# Reshaping an antibody interface on a nucleoside phosphorylase

An arginine on one strand of pyrimidine/purine nucleoside phosphorylase, from Gammaproteobacteria, offered the starting antibody Fv several kinds of grip: a positive charge, a long side chain to lie against, and a backbone available for hydrogen bonding. All structures and binding effects described here were computed, and none was tested experimentally.

Target sequence: MPEINQYFDGQVVSIAYQGEHLATTVGVMQSGRYTFNTTQHETMSIIDGEVRVKFAQHTEFTRFSSGSQFQVEADSQFDIEVLRPSAYLCTYS

Starting Fv: VH: QVQLQQSGAEVKKPGESLKISCKGSGYTYNDYWLGWVRQMPGKGLEWMGIIFLDDSDTRYSPSFQGQVTISADKSISTAYMQWSSLKASDTAMYYCARDHDDPRRSSSYYIYTGYAIWGQGTMVTVSS VL: DIQMTQSPSTLSASVGDRVTITCRASQSISKSLAWYQQKPGKAPKLLIYQASTLQSGVPSRFSGSESGTEFTLTISSLQPDDFATYYCQQVFELPWTFGQGTKLEIK

In silico complex, binder last:
């Protein structure tokens, strides 16, 4: 049974599994703004939806839509603004 | 406290340009969405669009795309709505509004709740 | 775009009555619905957000509920201050559409 994780009072829900190459999660985020902390390097792929991301030490949001991808360093923080309910795939390295 | 102050009422003729303003006060941050809502005389509320004050990212209702310009000057916490050529059908009350205070002051996430803070409105009258 | 259909358009009632106003979304919007009260010449006032959460300072006689795509605003015992126009708004996805409004009049 894959592990199910809930964050932010259930506003973000993911399913974790071991991917072919990396530990992986697939998740859904409701619209809103969330502050995430990372312990590992993450590669986040937006499968469906639209988000804006402000990385640590950046002053502005960068837009990512369906089919786009971004990376976040280990031991970092980012803000993600979810403009409509969005699905993602995240790999950890 | 957190307040939105709009510019005063306008009486204009068709074909004239107009720029109205909405100034925020009682806070020092600009990383929020500010919305514009039209109310024609005797009619309901119509969502026109939003702007993120910090970077001017702007999203319009399809009904208003190309009809008005929404802009901002974050250095004075002010958003604007602008018409290049007014029509009689632009006669309406125009409100600016935003969601409540930035939730990051007390929370790691924020869910859109609707408009908790409204400006007093700017009445625009367009008549020949 | 998500359409929000309010009913009734006008409602006549007396002080002390229990009144309900309904808003239906054209698709699922989860709990992303707000209710507003507007009095003549004034800006709208947020009453309820997330379908059922009462905004600070709003009297407890106001409540909201949802079932599927149908949302209900209830005033348990109508007061003179409650005669106004009421609007719903979905905040699930852009554009954040309003319902057409319900005018609550004194009988």
């Amino acid at each position: 049974m894959p592990e199910i994780n809930q964050y932010f009072d259930g506003q973000v829900v993911s399913i974790a599994y071991q991917g072919e190459h990396l530990a992986t999660t697939v998740g859904v985020m409701q619209s809103g703004r969330y502050t995430f902390n990372t312990t590992q390097h993450e590669t986040m792929s937006i499968i469906d939806g639209e988000v804006r991301v402000k990385f640590a030490q950046h002053t502005e949001f960068t837009r990512f839509s369906s089919g786009s991808q971004f990376q976040v360093e280990a031991d970092s923080q980012f803000d993600i603004e979810v403009l409509r309910p969005s699905a993602y795939l995240c790999t950890y390295s | 406290q957190v307040q939105l102050q709009q510019s005063g009422a306008e009486v204009k003729k068709p074909g004239e340009s107009l720029k109205i303003s909405c100034k925020g006060s009682g806070y020092t941050y600009n990383d929020y969405w500010l919305g514009w809502v039209r109310q024609m005389p005797g009619k309901g509320l119509e969502w026109m669009g939003i702007i993120f004050l910090d970077d001017s990212d702007t999203r319009y209702s399809p009904s208003f795309q190309g009809q008005v310009t929404i802009s901002a000057d974050k250095s004075i916490s002010t958003a604007y709505m602008q018409w290049s050529s007014l029509k009689a059908s632009d006669t309406a009350m125009y409100y600016c509004a935003r969601d409540h205070d930035d939730p990051r002051r007390s929370s790691s996430y924020y869910i859109y709740t609707g408009y908790a803070i409204w400006g007093q409105g700017t009445m625009v009258t367009v008549s020949s | 775009d998500i359409q929000m259909t309010q009913s009734p358009s006008t409602l006549s009632a007396s002080v002390g009555d229990r009144v309900t106003i309904t808003c239906r979304a054209s698709q699922s919007i989860s709990k992303s619905l707000a209710w507003y009260q507007q009095k003549p010449g004034k800006a709208p006032k947020l009453l309820i957000y997330q379908a059922s959460t009462l905004q600070s300072g709003v009297p407890s006689r106001f409540s909201g509920s949802e079932s599927g795509t149908e949302f209900t605003l209830t005033i348990s015992s109508l007061q003179p201050d409650d005669f106004a126009t009421y609007y719903c708004q979905q905040v699930f996805e852009l554009p954040w559409t309003f319902g057409q409004g319900t005018k609550l009049e004194i009988k």

That arginine was R33. Antibody residues carry HC or LC for the heavy or light chain, and residues without a prefix belong to the target. Numbering runs sequentially along each chain. Each round made substitutions in the template, the best design up to that point, and was compared with it.

## CDR-H3 and its neighbours

Round 1 made HC Y32H+Y110P. HC Y32 only grazed R33, while HC Y110 lay against it and hydrogen-bonded to it backbone to backbone. The variant's predicted engagement with the target faded sharply, and no reliable pose emerged. Proline lacks an amide hydrogen and restricts the backbone, so it may have disrupted the pairing with R33, although the histidine could also have contributed.

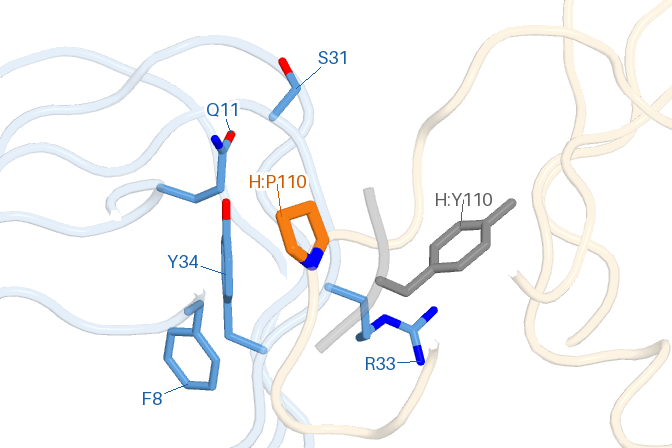
HC Y110P beside target R33 and Y34, with the old side chain in gray, the new one in orange and target residues in blue. The close-ups each come from a single predicted structure, whose polar contacts are dashed; some don't hold up in repeat predictions, and the text doesn't count them.

Round 2 made HC Y109G+I111S. HC Y109 nestled among F8, D9, Q11 and Y34 and hydrogen-bonded to D9, while HC I111 rested on Q11 and Y34. Swapping in the pair left a much weaker predicted binder, with no dependable placement. Both substitutions stripped bulk from the same patch, probably leaving it poorly covered.

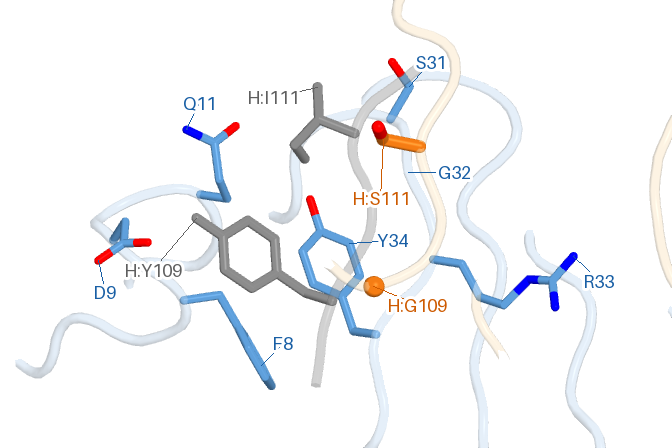
HC Y109G+I111S, overlaid on the template's pose, near target F8, D9, Q11 and Y34.

Round 3 combined HC Y112M+LC F92L. HC Y112 lay on S31, G32 and E81 and hydrogen-bonded to E81, and LC F92 covered P85. The computed result was far weaker binding and an uncertain pose. Leucine remains hydrophobic enough to suit a proline, whereas methionine offers neither a flat ring nor a hydroxyl, making it the likelier culprit.

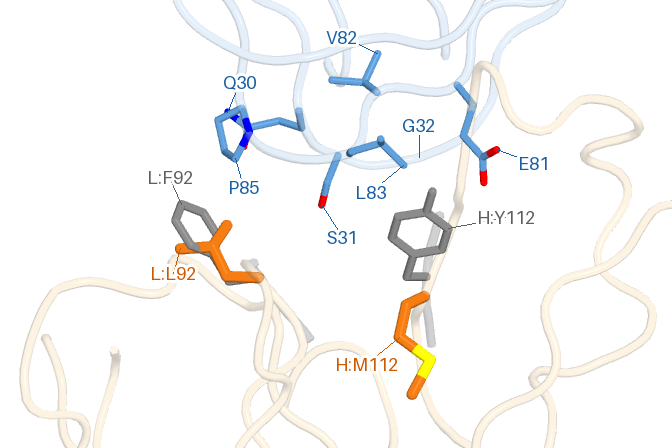
HC Y112M+LC F92L, overlaid on the template's pose, near target S31, G32, E81 and P85.

Round 4 tried HC S108Y+LC E93Q. HC S108 touched F8 and paired its backbone with that of T35, while LC E93 leaned on R84. Under this variant, the modelled interaction was essentially unaffected, and the template stayed. Both new residues kept those contacts. Elsewhere, HC D57 gained packing on R52 and HC I111 left Y34. A backbone bond can survive a change of side chain, which may explain the tolerance for tyrosine.

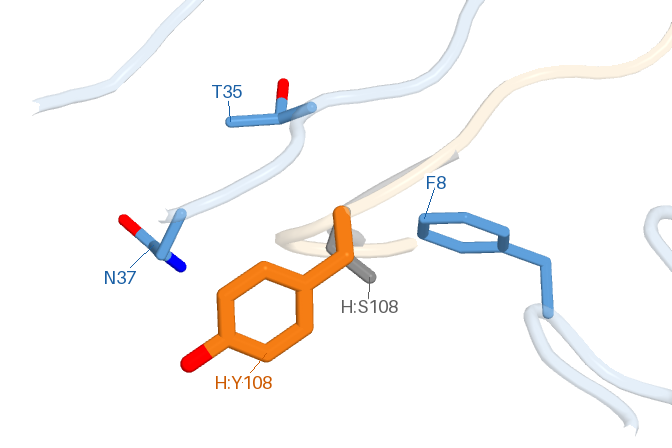
HC S108Y beside target F8, T35 and N37.

Round 5 paired HC Y109P+LC F92L, replacing the tyrosine at F8, D9, Q11 and Y34 and the phenylalanine on P85. Introduced into the template, they produced a large predicted loss in binding, with no convincing complex. Proline could neither span the tyrosine's patch nor hydrogen-bond to D9, which plausibly mattered more than the milder LC change.

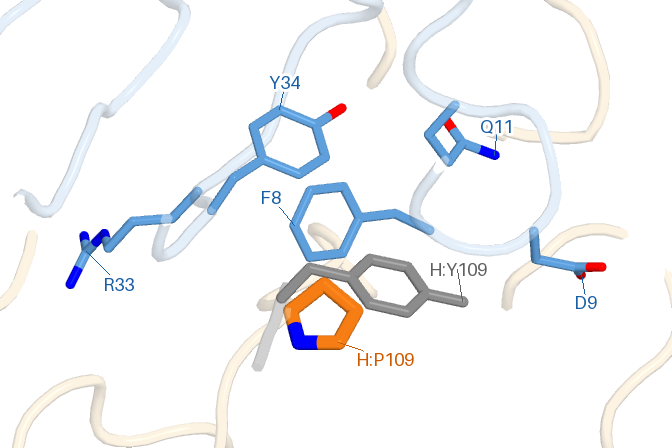
HC Y109P near target F8, D9, Q11 and Y34.

Round 6 made HC Y109R+Y112P, exchanging the tyrosines that hydrogen-bonded to D9 and E81, respectively. Predicted affinity dropped steeply, and the pose was unresolved. Arginine might in principle pair with D9, but it is a poor copy of an aromatic ring, and proline may have bent the loop.

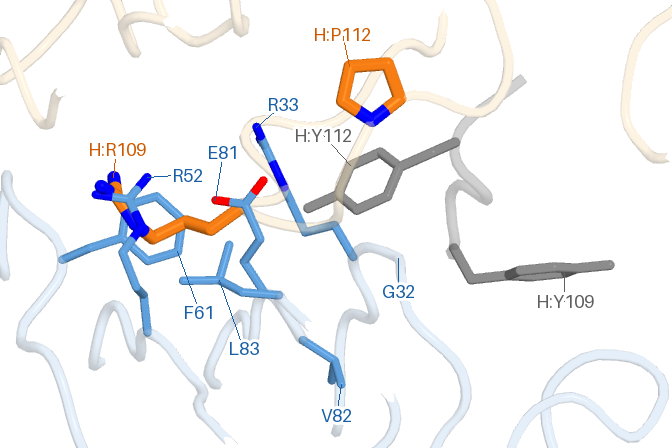
HC Y109R+Y112P, overlaid on the template's pose, with target G32, R33, E81 and L83.

Round 7 made HC D31S+Y112W. HC D31 held R33 through a salt bridge and a backbone hydrogen bond, and HC Y112 sat against S31, G32 and E81. Modelled engagement fell away markedly, leaving no trustworthy pose. Serine gave up the charge, while tryptophan, though aromatic, is wider and places its donor differently. Either could have been responsible.

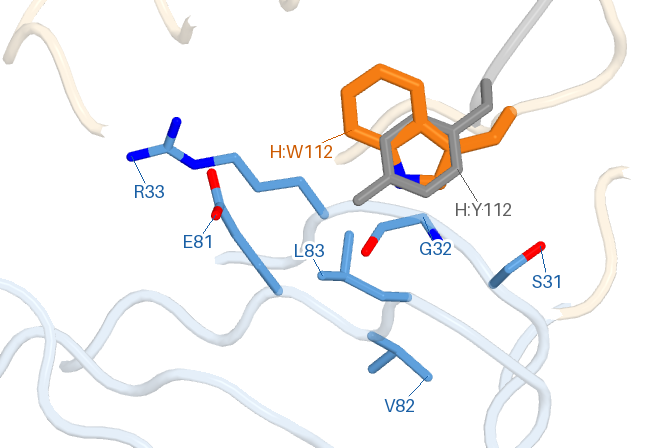
HC Y112W near target S31, G32 and E81.

## The heavy chain along target R52, R33 and E81

Round 8 made HC F52V+Y110F. HC F52 packed against R52 and F61, and HC Y110 lay along R33. Swapping these in left a far weaker predicted binder that could not be placed reliably. Phenylalanine preserved the ring and backbone of HC Y110, so suspicion fell mainly on valine, probably too short to cover R52 and F61.

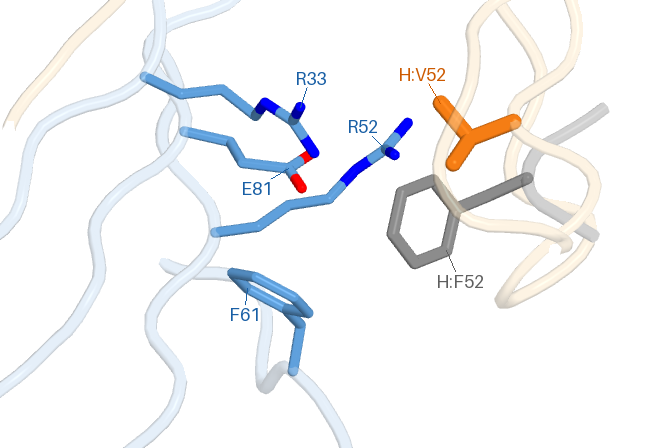
HC F52V near target R52 and F61.

Round 9 made HC D57Y+Y110S. HC D57 formed a salt bridge with R52, and HC Y110 met R33 with both ring and backbone. The calculation gave tighter binding, and this variant became the template. HC Y57 packed on R52 and R63, while HC S110 kept the backbone bond without the packing. HC W33 lost contact with R52, and HC I111 with Y34. Aromatic rings stack well on arginines, which may have outweighed the lost salt bridge, though neither substitution was tested alone. The ring at HC 110 appeared dispensable.

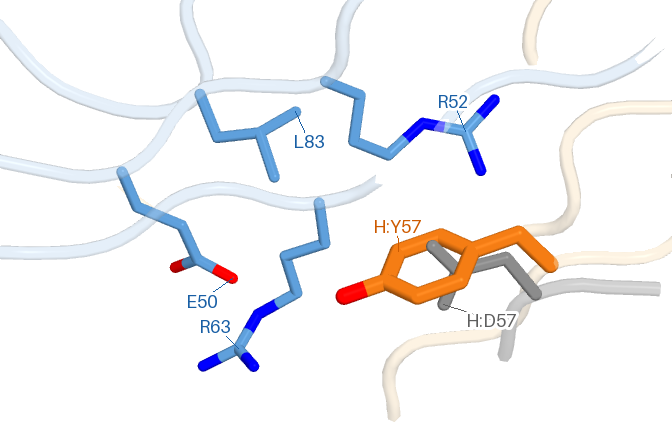
HC D57Y among target E50, R52, R63 and L83.

Round 10 made HC D31Y+Y112K. HC D31 packed on R33 and bonded to it by charge and backbone, while HC Y112 covered S31 and G32 and bonded to E81. Under this variant, the predicted interaction was strongly disfavoured, and no firm pose was found. Lysine could complement E81, but it seemingly made a poor stand-in for a rigid ring, and the salt bridge to R33 was removed too.

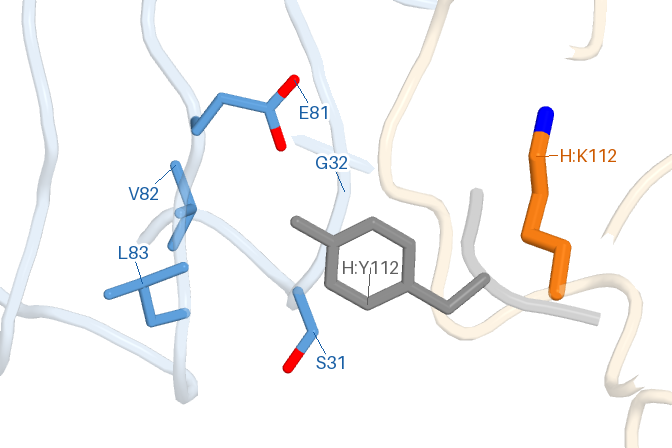
HC Y112K, overlaid on the template's pose, near target S31, G32 and E81.

## The light-chain edge and the heavy-chain rim

Round 11 made LC S32R+F92L. LC S32 had no persistent target contact, and LC F92 lay on P85. Introduced into the template, the pair produced a predicted gain in binding and was carried forward. LC R32 hydrogen-bonded to Q11 and to S31, including its backbone. LC L92 stayed on P85 and bonded to S31 through its own backbone. In addition, LC S30 bonded to Q30 and HC Y57 reached L83. Arginine's reach and leucine's smaller size may together have seated the light chain better. This also suggested that LC F92L had not driven the losses in rounds 3 and 5.

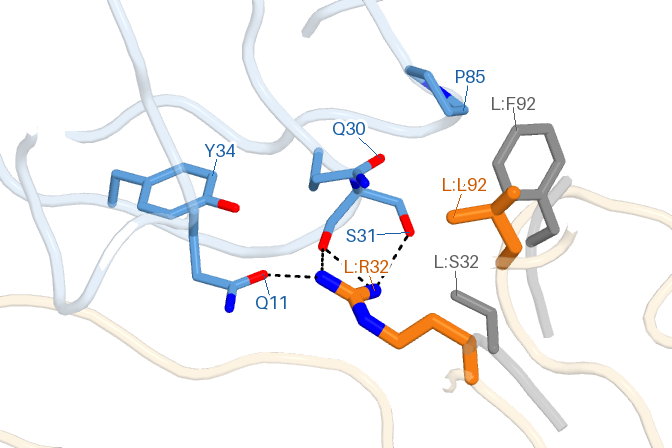
LC S32R+F92L near target Q11, Q30, S31 and P85.

Round 12 made HC D54Y+LC S30E. HC D54 only brushed K54 and T59, and LC S30 hydrogen-bonded to Q30. The pair lowered computed affinity greatly, with no credible pose. Such light contacts did not explain so large an effect, although crowding or a changed loop shape was possible.

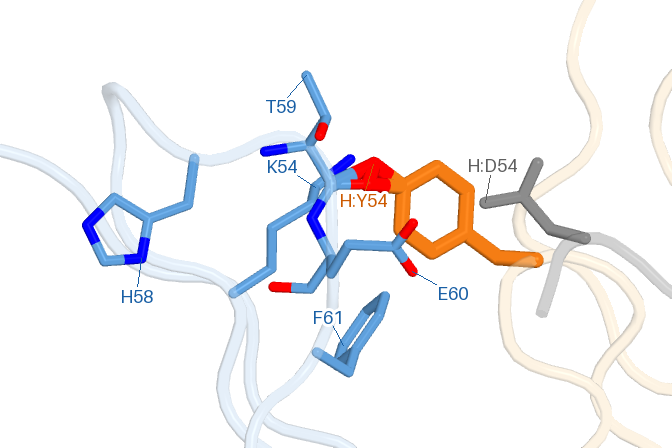
HC D54Y near target K54, T59 and F61.

Round 13 made HC W33Y+D99E. HC W33 hydrogen-bonded to E81 and packed on E81 and L83, whereas HC D99 made no lasting contact. Predicted engagement remained about steady, so the template was retained. HC Y33 kept E81 but not L83, the longer HC E99 formed a salt bridge with R33, and HC Y112 gained packing on R33. Meanwhile HC D31 lost its salt bridge, HC F52 left F61, and HC Y57 lost a hydrogen bond it had made to E50. Gains and losses apparently cancelled.

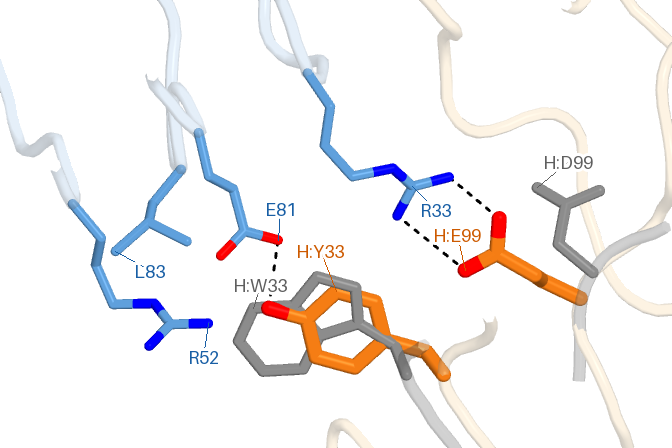
HC W33Y+D99E near target R33, E81 and L83.

## Around target S31 and E81

Round 14 made LC R32L+L92V. LC R32 bonded to Q11 and S31, and LC L92 touched P85 and bonded to S31 by its backbone. Swapping them in left an about equally good predicted binder, which was not adopted. LC L32 packed on Q30, and LC V92 kept its predecessor's contacts. HC I111 gained Q30 and Y34, HC Y112 bonded to the V82 backbone, and HC Y57 lost its bond to E50. New packing may have compensated for the arginine's hydrogen bonds.

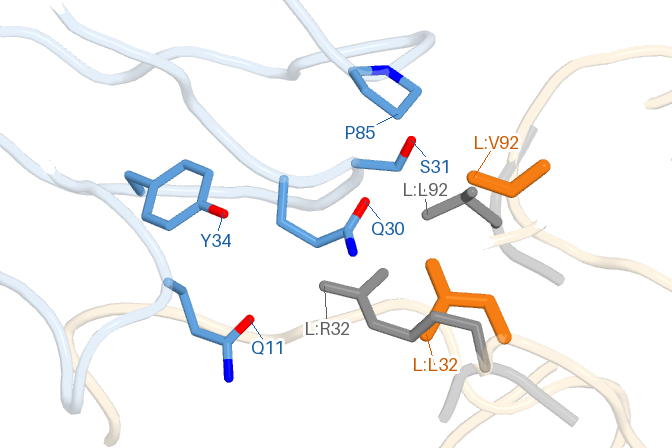
LC R32L+L92V near target Q11, Q30, S31 and P85.

Round 15 combined HC Y112F+LC R32K. The tyrosine covered S31 and G32 and bonded to E81, while the arginine bridged Q11 and S31. Computed binding was far weaker. HC F112 held no stable contact, and LC K32 kept only Q11. HC W33 also lost its bond to E81, HC F52 left F61, and HC Y57 left R63. Since round 14 had tolerated losing the arginine, the missing tyrosine hydroxyl was the likelier cause.

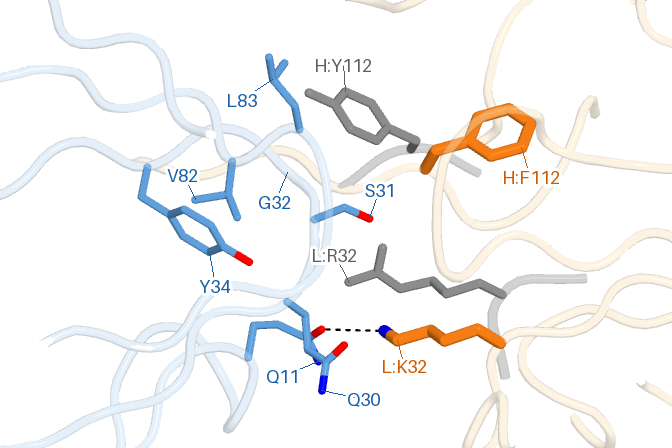
HC Y112F+LC R32K near target Q11, S31 and G32.

Round 16 made HC Y109G+Y112D, replacing the tyrosines that lay on the F8 patch and on S31 and G32. Under this variant, the modelled interaction was heavily disfavoured, and no dependable pose remained. Both rings were gone, and aspartate probably brought an unwelcome negative charge toward E81.

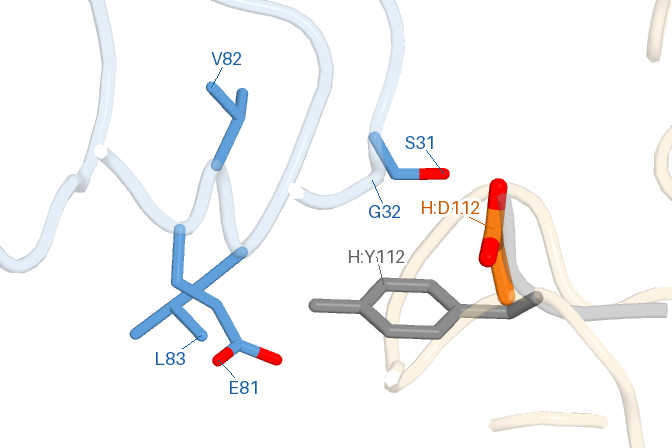
HC Y112D near target S31, G32 and E81.

## The whole interface

The best design was the round 11 variant, carrying HC D57Y+Y110S and LC S32R+F92L. It was predicted to bind far better than the starting Fv, with a confidently modelled interface.

Final Fv: VH: QVQLQQSGAEVKKPGESLKISCKGSGYTYNDYWLGWVRQMPGKGLEWMGIIFLDDSYTRYSPSFQGQVTISADKSISTAYMQWSSLKASDTAMYYCARDHDDPRRSSSYSIYTGYAIWGQGTMVTVSS VL: DIQMTQSPSTLSASVGDRVTITCRASQSISKRLAWYQQKPGKAPKLLIYQASTLQSGVPSRFSGSESGTEFTLTISSLQPDDFATYYCQQVLELPWTFGQGTKLEIK

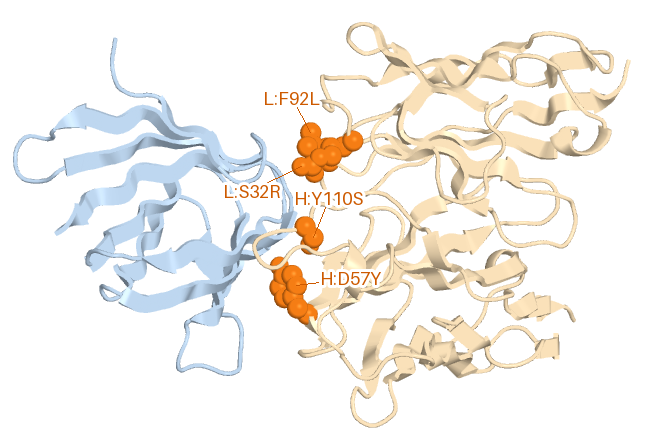
The final complex, with the target in pale blue, the binder in pale orange and side chains changed from the start as orange spheres.

The predictions favoured tyrosines at HC 109 and HC 112, each laying a ring on the target and offering a hydroxyl to an acid, D9 and E81 respectively. Every variant that replaced either fared far worse, though always with a second substitution present. Between them, HC 110 needed only a small serine to pair its backbone with R33, while HC 108 paired with T35.

Around R52, the models favoured aromatics at HC 52 and HC 57, with HC D55 supplying a salt bridge and HC R59 pairing with E50. R33 suited a nearby acid, and E81 an aromatic hydrogen-bond donor at HC 33. On the light chain, they favoured a modest aliphatic residue at LC 92 over P85, and a residue at LC 32 large enough to reach the target, with arginine or leucine both serving.

The predictions argued against prolines in the contacting stretch of CDR-H3, against shrinking HC F52, and against trading either key tyrosine for a charge or, at HC 112, even for another aromatic ring.